# Side-chain changes in a minibinder against a bacterial response regulator

The binder covered a largely hydrophobic patch, edged with charged residues, on the CheY-like receiver domain of a bacterial response regulator of the winged-helix family. The patch spanned the domain's first helix, the start of its last helix and the neighbouring loops.

Target sequence: MARILIAEDERDIRELIIFTLEFGGFQVLSATNGEEAVELARQHRPDLIILDVRMPKMTGYEACRLLKSQEETRSIPVVFLSAKGQEAEIRQGMEAGADAYILKPFAPDELIQQVRAILDRRTPTPR

Starting binder, 76 residues: LNLPPVYTARERARGLALMARLLRLSRGGVLFDMVERTFNFFGPIFLRSRPTPEERREFEEKRRSFAEIRAERAAQ

Computed backbone of the complex, before any changes:
């Protein structure tokens, strides 16, 4: 069972994402800011990290840059959640090595399908 | 997608509680749009899961609430 880390500061959106991912068959870890996301990623080594672009303390862009700079976490795929008007932050994150982005608002199937597609590219042998 | 065909009783209760809270807090915009899309995606599964009469009434009340808010937004 793949483990997904979600970093989202808005409680209600975070809970919707957790609900959706658990329905999709994933284990979920959650963080409320970029700093917590980096710490949990180092500690738990999730299979994929989802970062909201704007968060307090440490933005999604800053968290992604840190994750990709550290040997322990650089191989973990990163997906941004972005709002309209955040194109510069998305571009910076993609240049830092993020694998994809999803625009808010999104439907549950969009999230689940994107996560599965990225994980399938990393897991060539079925278990 | 490989999704469960029905919800357990715990999943039904969790989903209803989540939707109830988010409808009270939703002001429109991105949050409302995400909540509505989540409700529409999971609603058919909820209904197939043999909800109790009370759960069914709550679900239908939420459906009406989404429709009312959508109509309000369209009038603006």
């Amino acid at each position: 069972m793949a483990r997904i880390l979600i970093a989202e500061d808005e409680r209600d959106i975070r809970e919707l994402i957790i609900f959706t991912l658990e329905f999709g068959g994933f284990q979920v870890l959650s963080a409320t800011n970029g700093e917590e996301a980096v710490e949990l990623a180092r500690q738990h080594r999730p299979d994929l990290i989802i970062l909201d672009v704007r968060m307090p303390k440490m933005t999604g862009y800053e968290a992604c840059r840190l994750l990709k700079s550290q040997e322990e976490t650089r191989s973990i795929p990163v997906v941004f959640l972005s709002a309209k008007g955040q194109e510069a932050e998305i571009r910076q994150g993609m240049e830092a090595g993020a694998d994809a982005y999803i625009l808010k608002p999104f439907a549950p199937d969009e999230l689940i399908q994107q996560v599965r597609a990225i994980l399938d590219r990393r897991t060539p042998t079925p278990r | 997608l490989n999704l469960p065909p029905v919800y357990t009783a715990r999943e039904r209760a969790r989903g209803l509680a989540l939707m109830a809270r988010l409808l009270r807090l939703s002001r429109g915009g991105v949050l409302f749009d995400m909540v509505e899309r989540t409700f529409n995606f999971f609603g058919p599964i909820f209904l197939r899961s043999r909800p109790t009469p009370e759960e069914r009434r709550e679900f239908e009340e939420k459906r009406r609430s989404f429709a009312e808010i959508r109509a309000e937004r369209a009038a603006q």

Every structure and binding effect described here was predicted by computation, not measured.

The binder's first helix lay along target D12, E15, F19 and E22, its second ran from target K104 and P105 towards F23, and its N-terminal loop also reached F23. Each candidate carried one change to the binder and was compared with the parent sequence, the best design up to that point.

## L1V

L1V, at the tip of the binder's N-terminal loop, left predicted binding unchanged. Leucine had no consistent partner, and the smaller valine only grazed target Q113, so little seemed to be at stake.

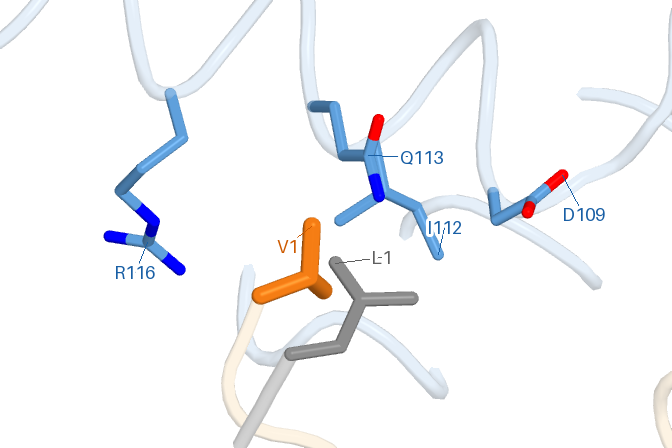
L1V near target D109, I112, Q113 and R116, with the old side chain gray, the new one orange and target residues blue. Each close-up shows one of several predicted models, with close polar atoms joined by dashes; the text goes by what most predictions agree on, which may be fewer bonds.

## I45V

Shortening a second-helix side chain with I45V had a neutral predicted effect. Valine met target F23 as isoleucine had, suggesting that the extra methyl group was dispensable.

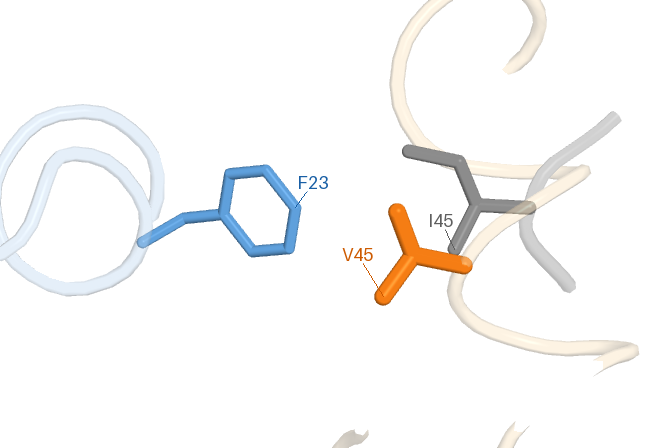
I45V beside target F23.

## L1F

The L1F candidate scored about level with the parent sequence. Where leucine had made no lasting contact, the ring skimmed target D109, Q113 and R116, polar residues that offer phenylalanine little burial.

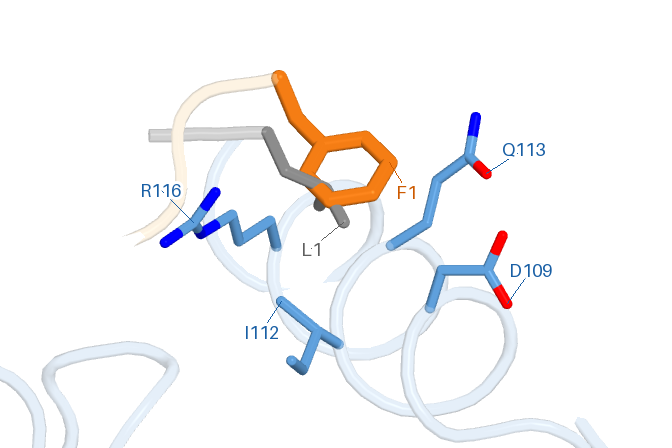
L1F with target D109, I112, Q113 and R116.

## L1Y

Predicted affinity stayed about the same with L1Y. Unlike leucine, tyrosine settled against target Q113, but an added contact need not bring a net benefit. The parent sequence remained the starting design.

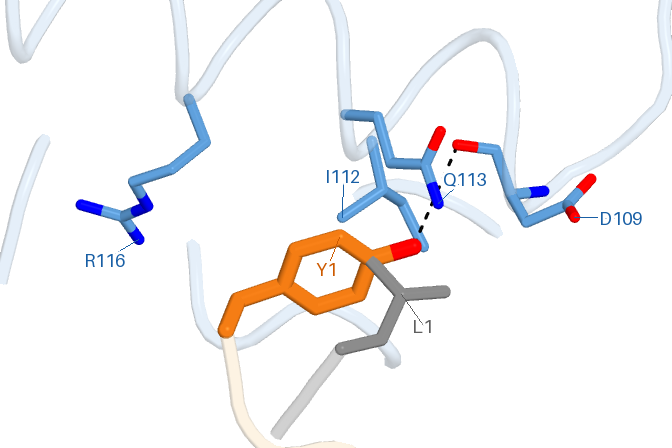
L1Y with target D109, I112, Q113 and R116.

## V35A

V35A, in the second helix, was predicted to stabilize the complex and was carried forward. Both side chains only brushed target L16, but binder F42 gained contact with target T20. Alanine suits a helix better than β-branched valine does, and may have let this one seat more comfortably.

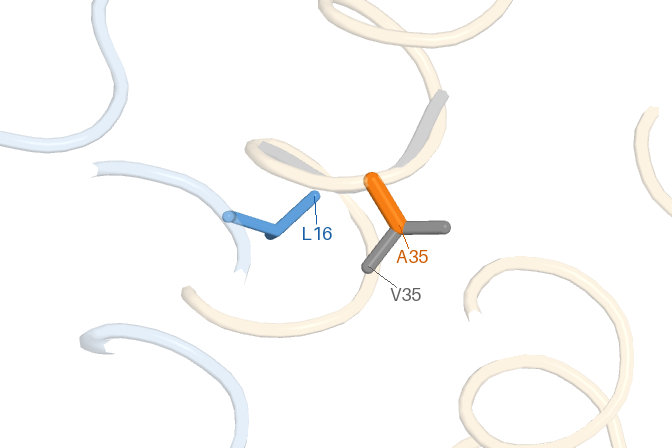
V35A beside target L16.

## F42L

Predicted affinity was lower with F42L, further along the second helix. Phenylalanine had nestled among target F19, T20, F23 and P108, whereas leucine reached only F19 and F23. The broad ring probably filled this hydrophobic site more completely.

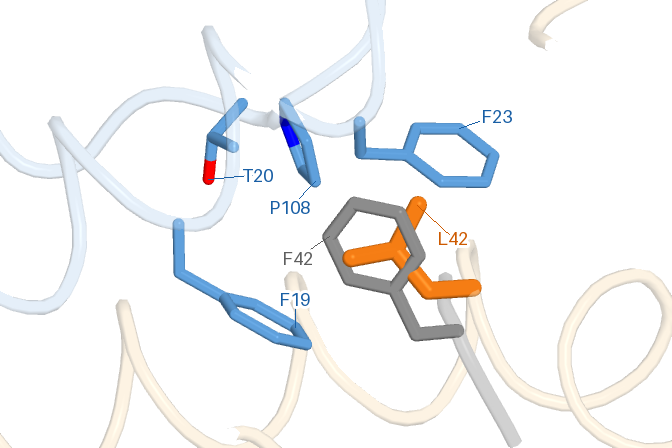
F42L among target F19, T20, F23 and P108.

## A35P

A35P scored far below the parent sequence. Alanine had lightly touched target L16, while the proline candidate could not be placed reliably on the target. Proline lacks the amide hydrogen needed for helical hydrogen bonding, so it plausibly distorted the second helix.

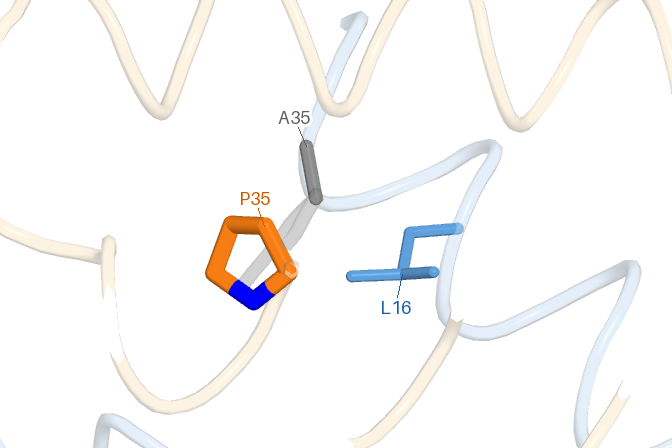
A35P beside target L16.

## L18A

In the first helix, L18A greatly reduced predicted binding. Leucine had rested against target E15, L16 and F19, and with alanine no trustworthy bound arrangement emerged. A methyl group was probably too small to fill this central space.

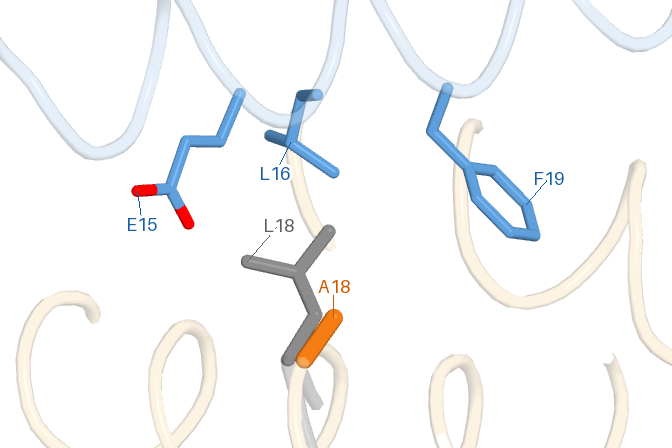
L18A, laid onto the earlier design's pose, with target E15, L16 and F19.

## L18Y

The predicted effect of L18Y was strongly negative. The binder's placement again became uncertain, leaving no dependable contacts to compare. The space leucine occupied against target E15, L16 and F19 may have been too tight for a rigid, hydroxyl-tipped ring.

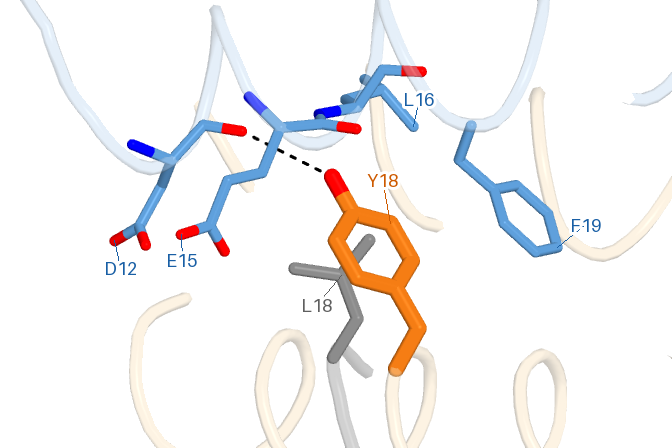
L18Y with target D12, E15, L16 and F19.

## R14W

R14W, also in the first helix, made no appreciable difference to predicted affinity. Arginine had leaned on target F19 and formed a salt bridge with E22, while tryptophan spread over I18, F19, E22 and F23. Wider packing may have offset the lost charge pair, and arginine stayed.

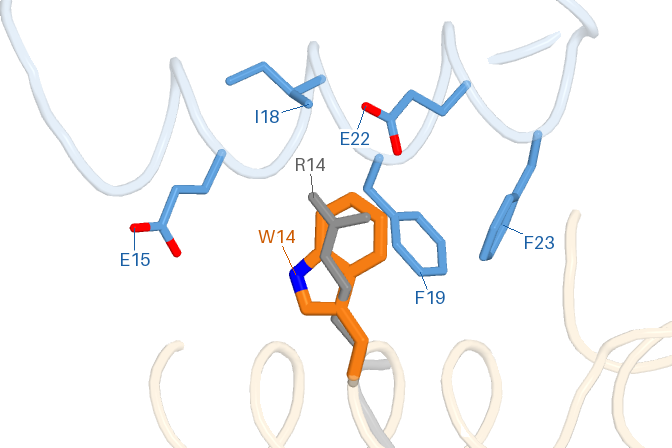
R14W with target E15, I18, F19, E22 and F23.

## L18N

L18N was predicted to destabilize the complex. Asparagine kept leucine's contact with target F19 but lost E15 and L16. Other contacts shifted too, with binder L3 and P4 leaving target F23. A short polar amide was probably a poor substitute for leucine's hydrophobic bulk.

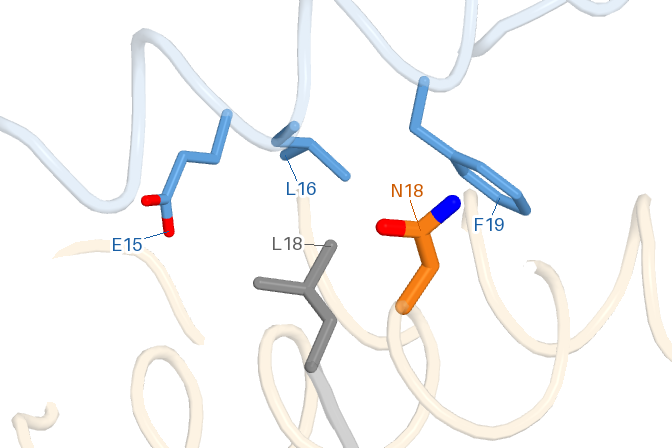
L18N with target E15, L16 and F19.

## R37E

Reversing a second-helix charge with R37E lowered predicted affinity. Arginine had lain along target P105 and A107 and hydrogen-bonded to the P105 backbone. Glutamate, which cannot donate that bond, made only glancing contact with target F106, A107 and P108. Its charge may also have been unwelcome near target E110.

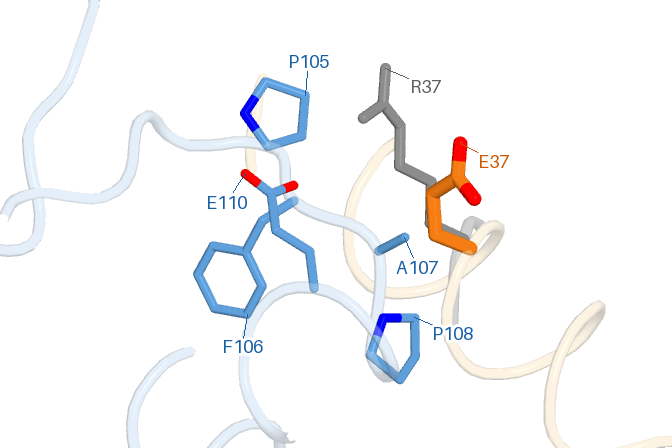
R37E with target P105, F106, A107, P108 and E110.

## T38L

At the next position, T38L scored below the parent sequence. Leucine retained threonine's contacts with target L16 and P108 and added F19. However, binder F41 moved from target D109 to F23, and binder P5 replaced L3 and P4 against that ring. The extra bulk may have disturbed the surrounding fit.

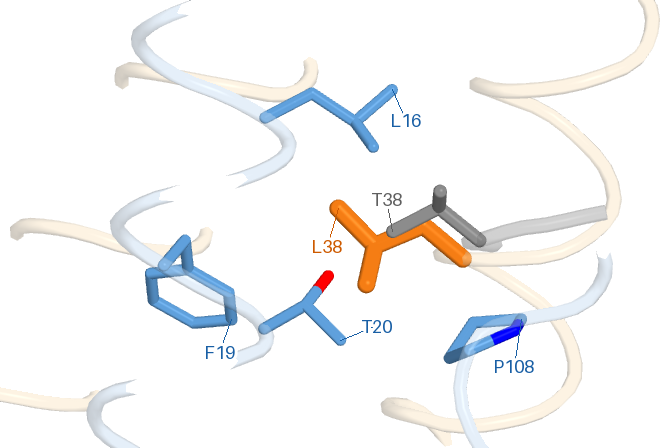
T38L with target L16, F19, T20 and P108.

## P4R

Predicted binding was unchanged by P4R in the N-terminal loop. Proline and arginine both lay against target F23, suggesting that this contact tolerated quite different side chains. Proline was retained.

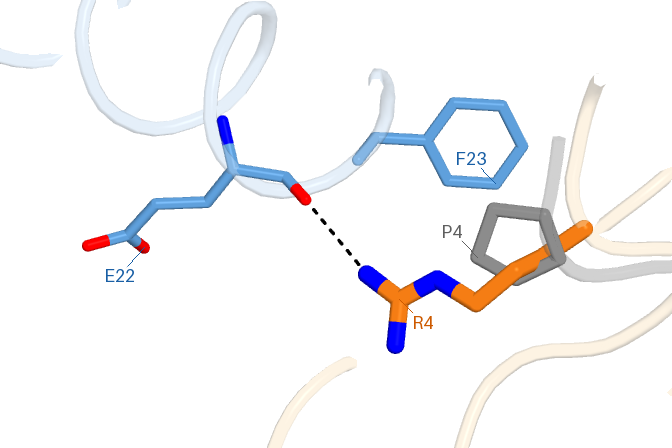
P4R near target E22 and F23.

## L22I

L22I, in the first helix, improved predicted binding and entered the parent sequence. Leucine had contacted only target D12 in the preceding parent, whereas isoleucine also reached L16. Binder L31 and A35 gained contact with target I13 and L16 respectively, although binder R21 lost its salt bridge to target E15. The different branching probably tightened hydrophobic packing enough to outweigh that loss.

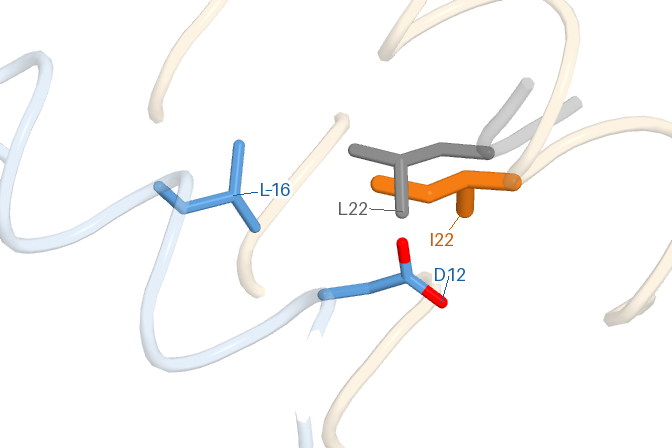
L22I beside target D12 and L16.

## G15F

Predicted affinity was higher with G15F, another first-helix change, and it was kept. Glycine had scarcely reached target F19, while phenylalanine sat against it, as binder R14 now did. Covering that aromatic ring likely more than compensated for binder A35 and F39 losing contact with target L16.

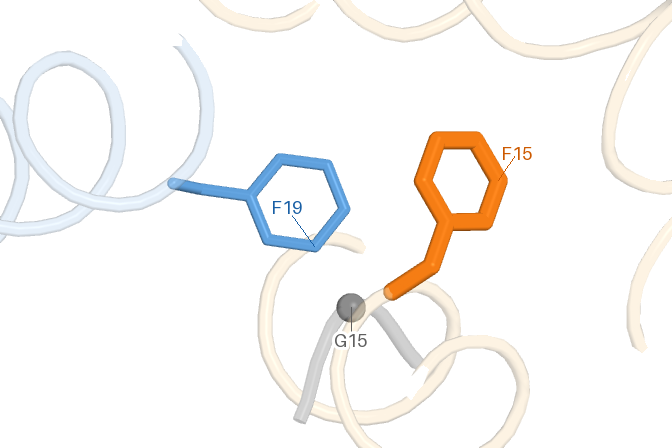
G15F beside target F19.

## L25I

L25I, late in the first helix, scored on a par with the parent sequence and was not adopted. Either isomer merely grazed target D12, so branching probably mattered little at this polar edge.

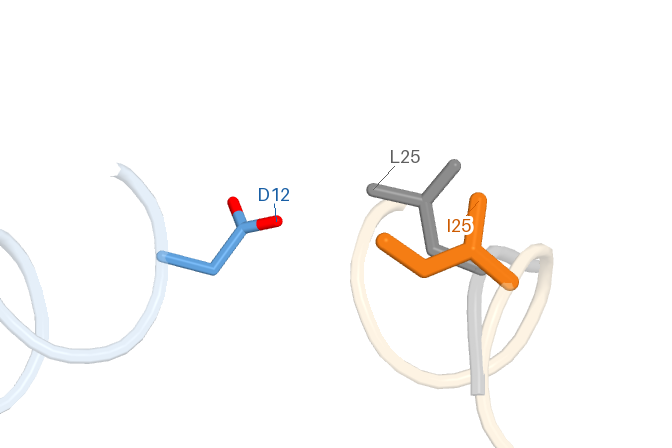
L25I near target D12.

## L1G

Removing the first side chain with L1G had a neutral predicted effect. In this parent sequence, leucine lay against target I112 and Q113, whereas glycine held no lasting contact. Those terminal contacts apparently contributed little, though leucine stayed.

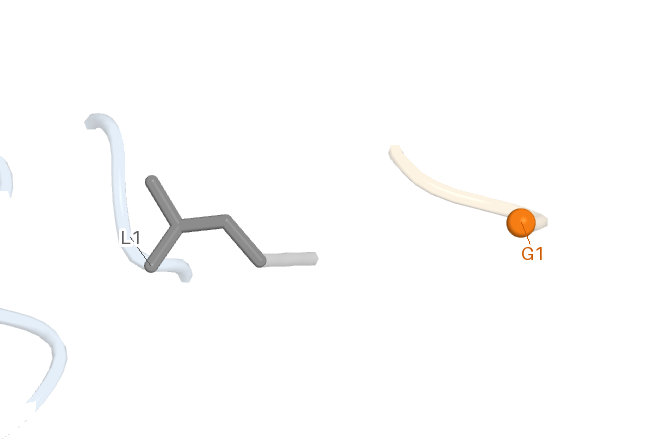
L1G, with the old binder laid onto the new pose.

## Y7M

The loop change Y7M had a positive predicted effect and was carried forward. Tyrosine had touched target F19 and F23, and methionine kept only F19, but binder E11 now met F23 and binder L1 reached target D109. Binder L18 lost contact with target L16. A flexible side chain may have given its neighbours room, although the contacts alone did not clearly explain the gain.

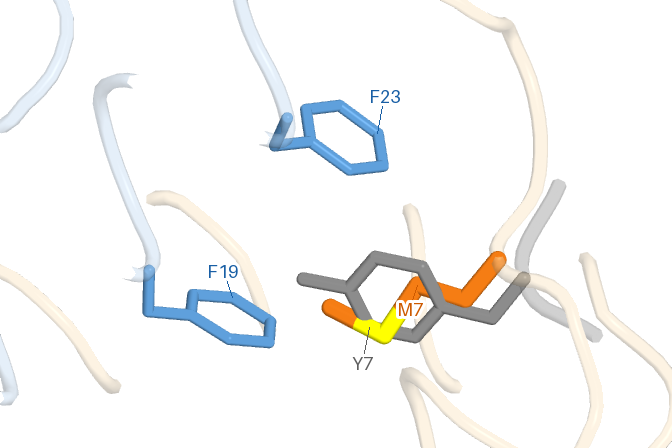
Y7M beside target F19 and F23.

## Y7M/G15F/L22I/V35A

The best design combined these four changes and scored far above the start, with a confidently predicted interface.

Final sequence: LNLPPVMTARERARFLALMARILRLSRGGVLFDMAERTFNFFGPIFLRSRPTPEERREFEEKRRSFAEIRAERAAQ

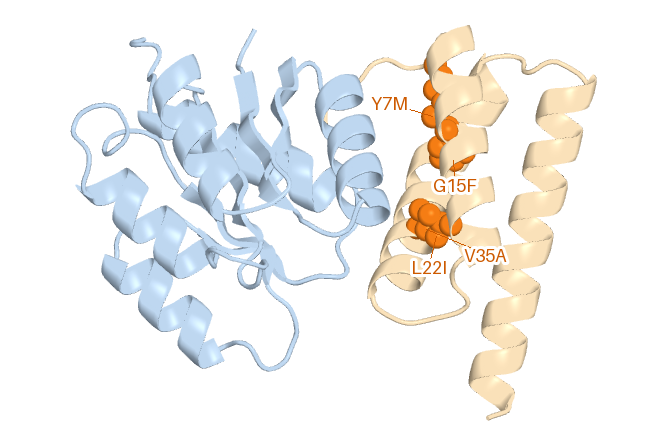
The final complex, with the target pale blue, the binder pale orange and the side chains of Y7M/G15F/L22I/V35A as orange spheres.

## What the predictions favored

The predictions favored close hydrophobic cover of target L16, F19, F23 and P108. On the binder's first helix, that meant phenylalanine at 15, isoleucine at 22 and above all leucine at 18, where smaller, larger and polar replacements all scored lower. On the second helix, it meant a small helix-friendly residue at 35, hydrogen-bonding arginine at 37, compact threonine at 38 and an aromatic ring at 42. In the loop, methionine was preferred to tyrosine at 7.

Binder positions 1, 4, 14, 25 and 45 tolerated the changes tried without predicted gain. The changes to avoid were proline at 35, loss of leucine's fit at 18, a negative charge at 37, added bulk at 38 and removal of the ring at 42. Across this surface, the predictions favored a well-matched shape at the centre over simply touching more of the target.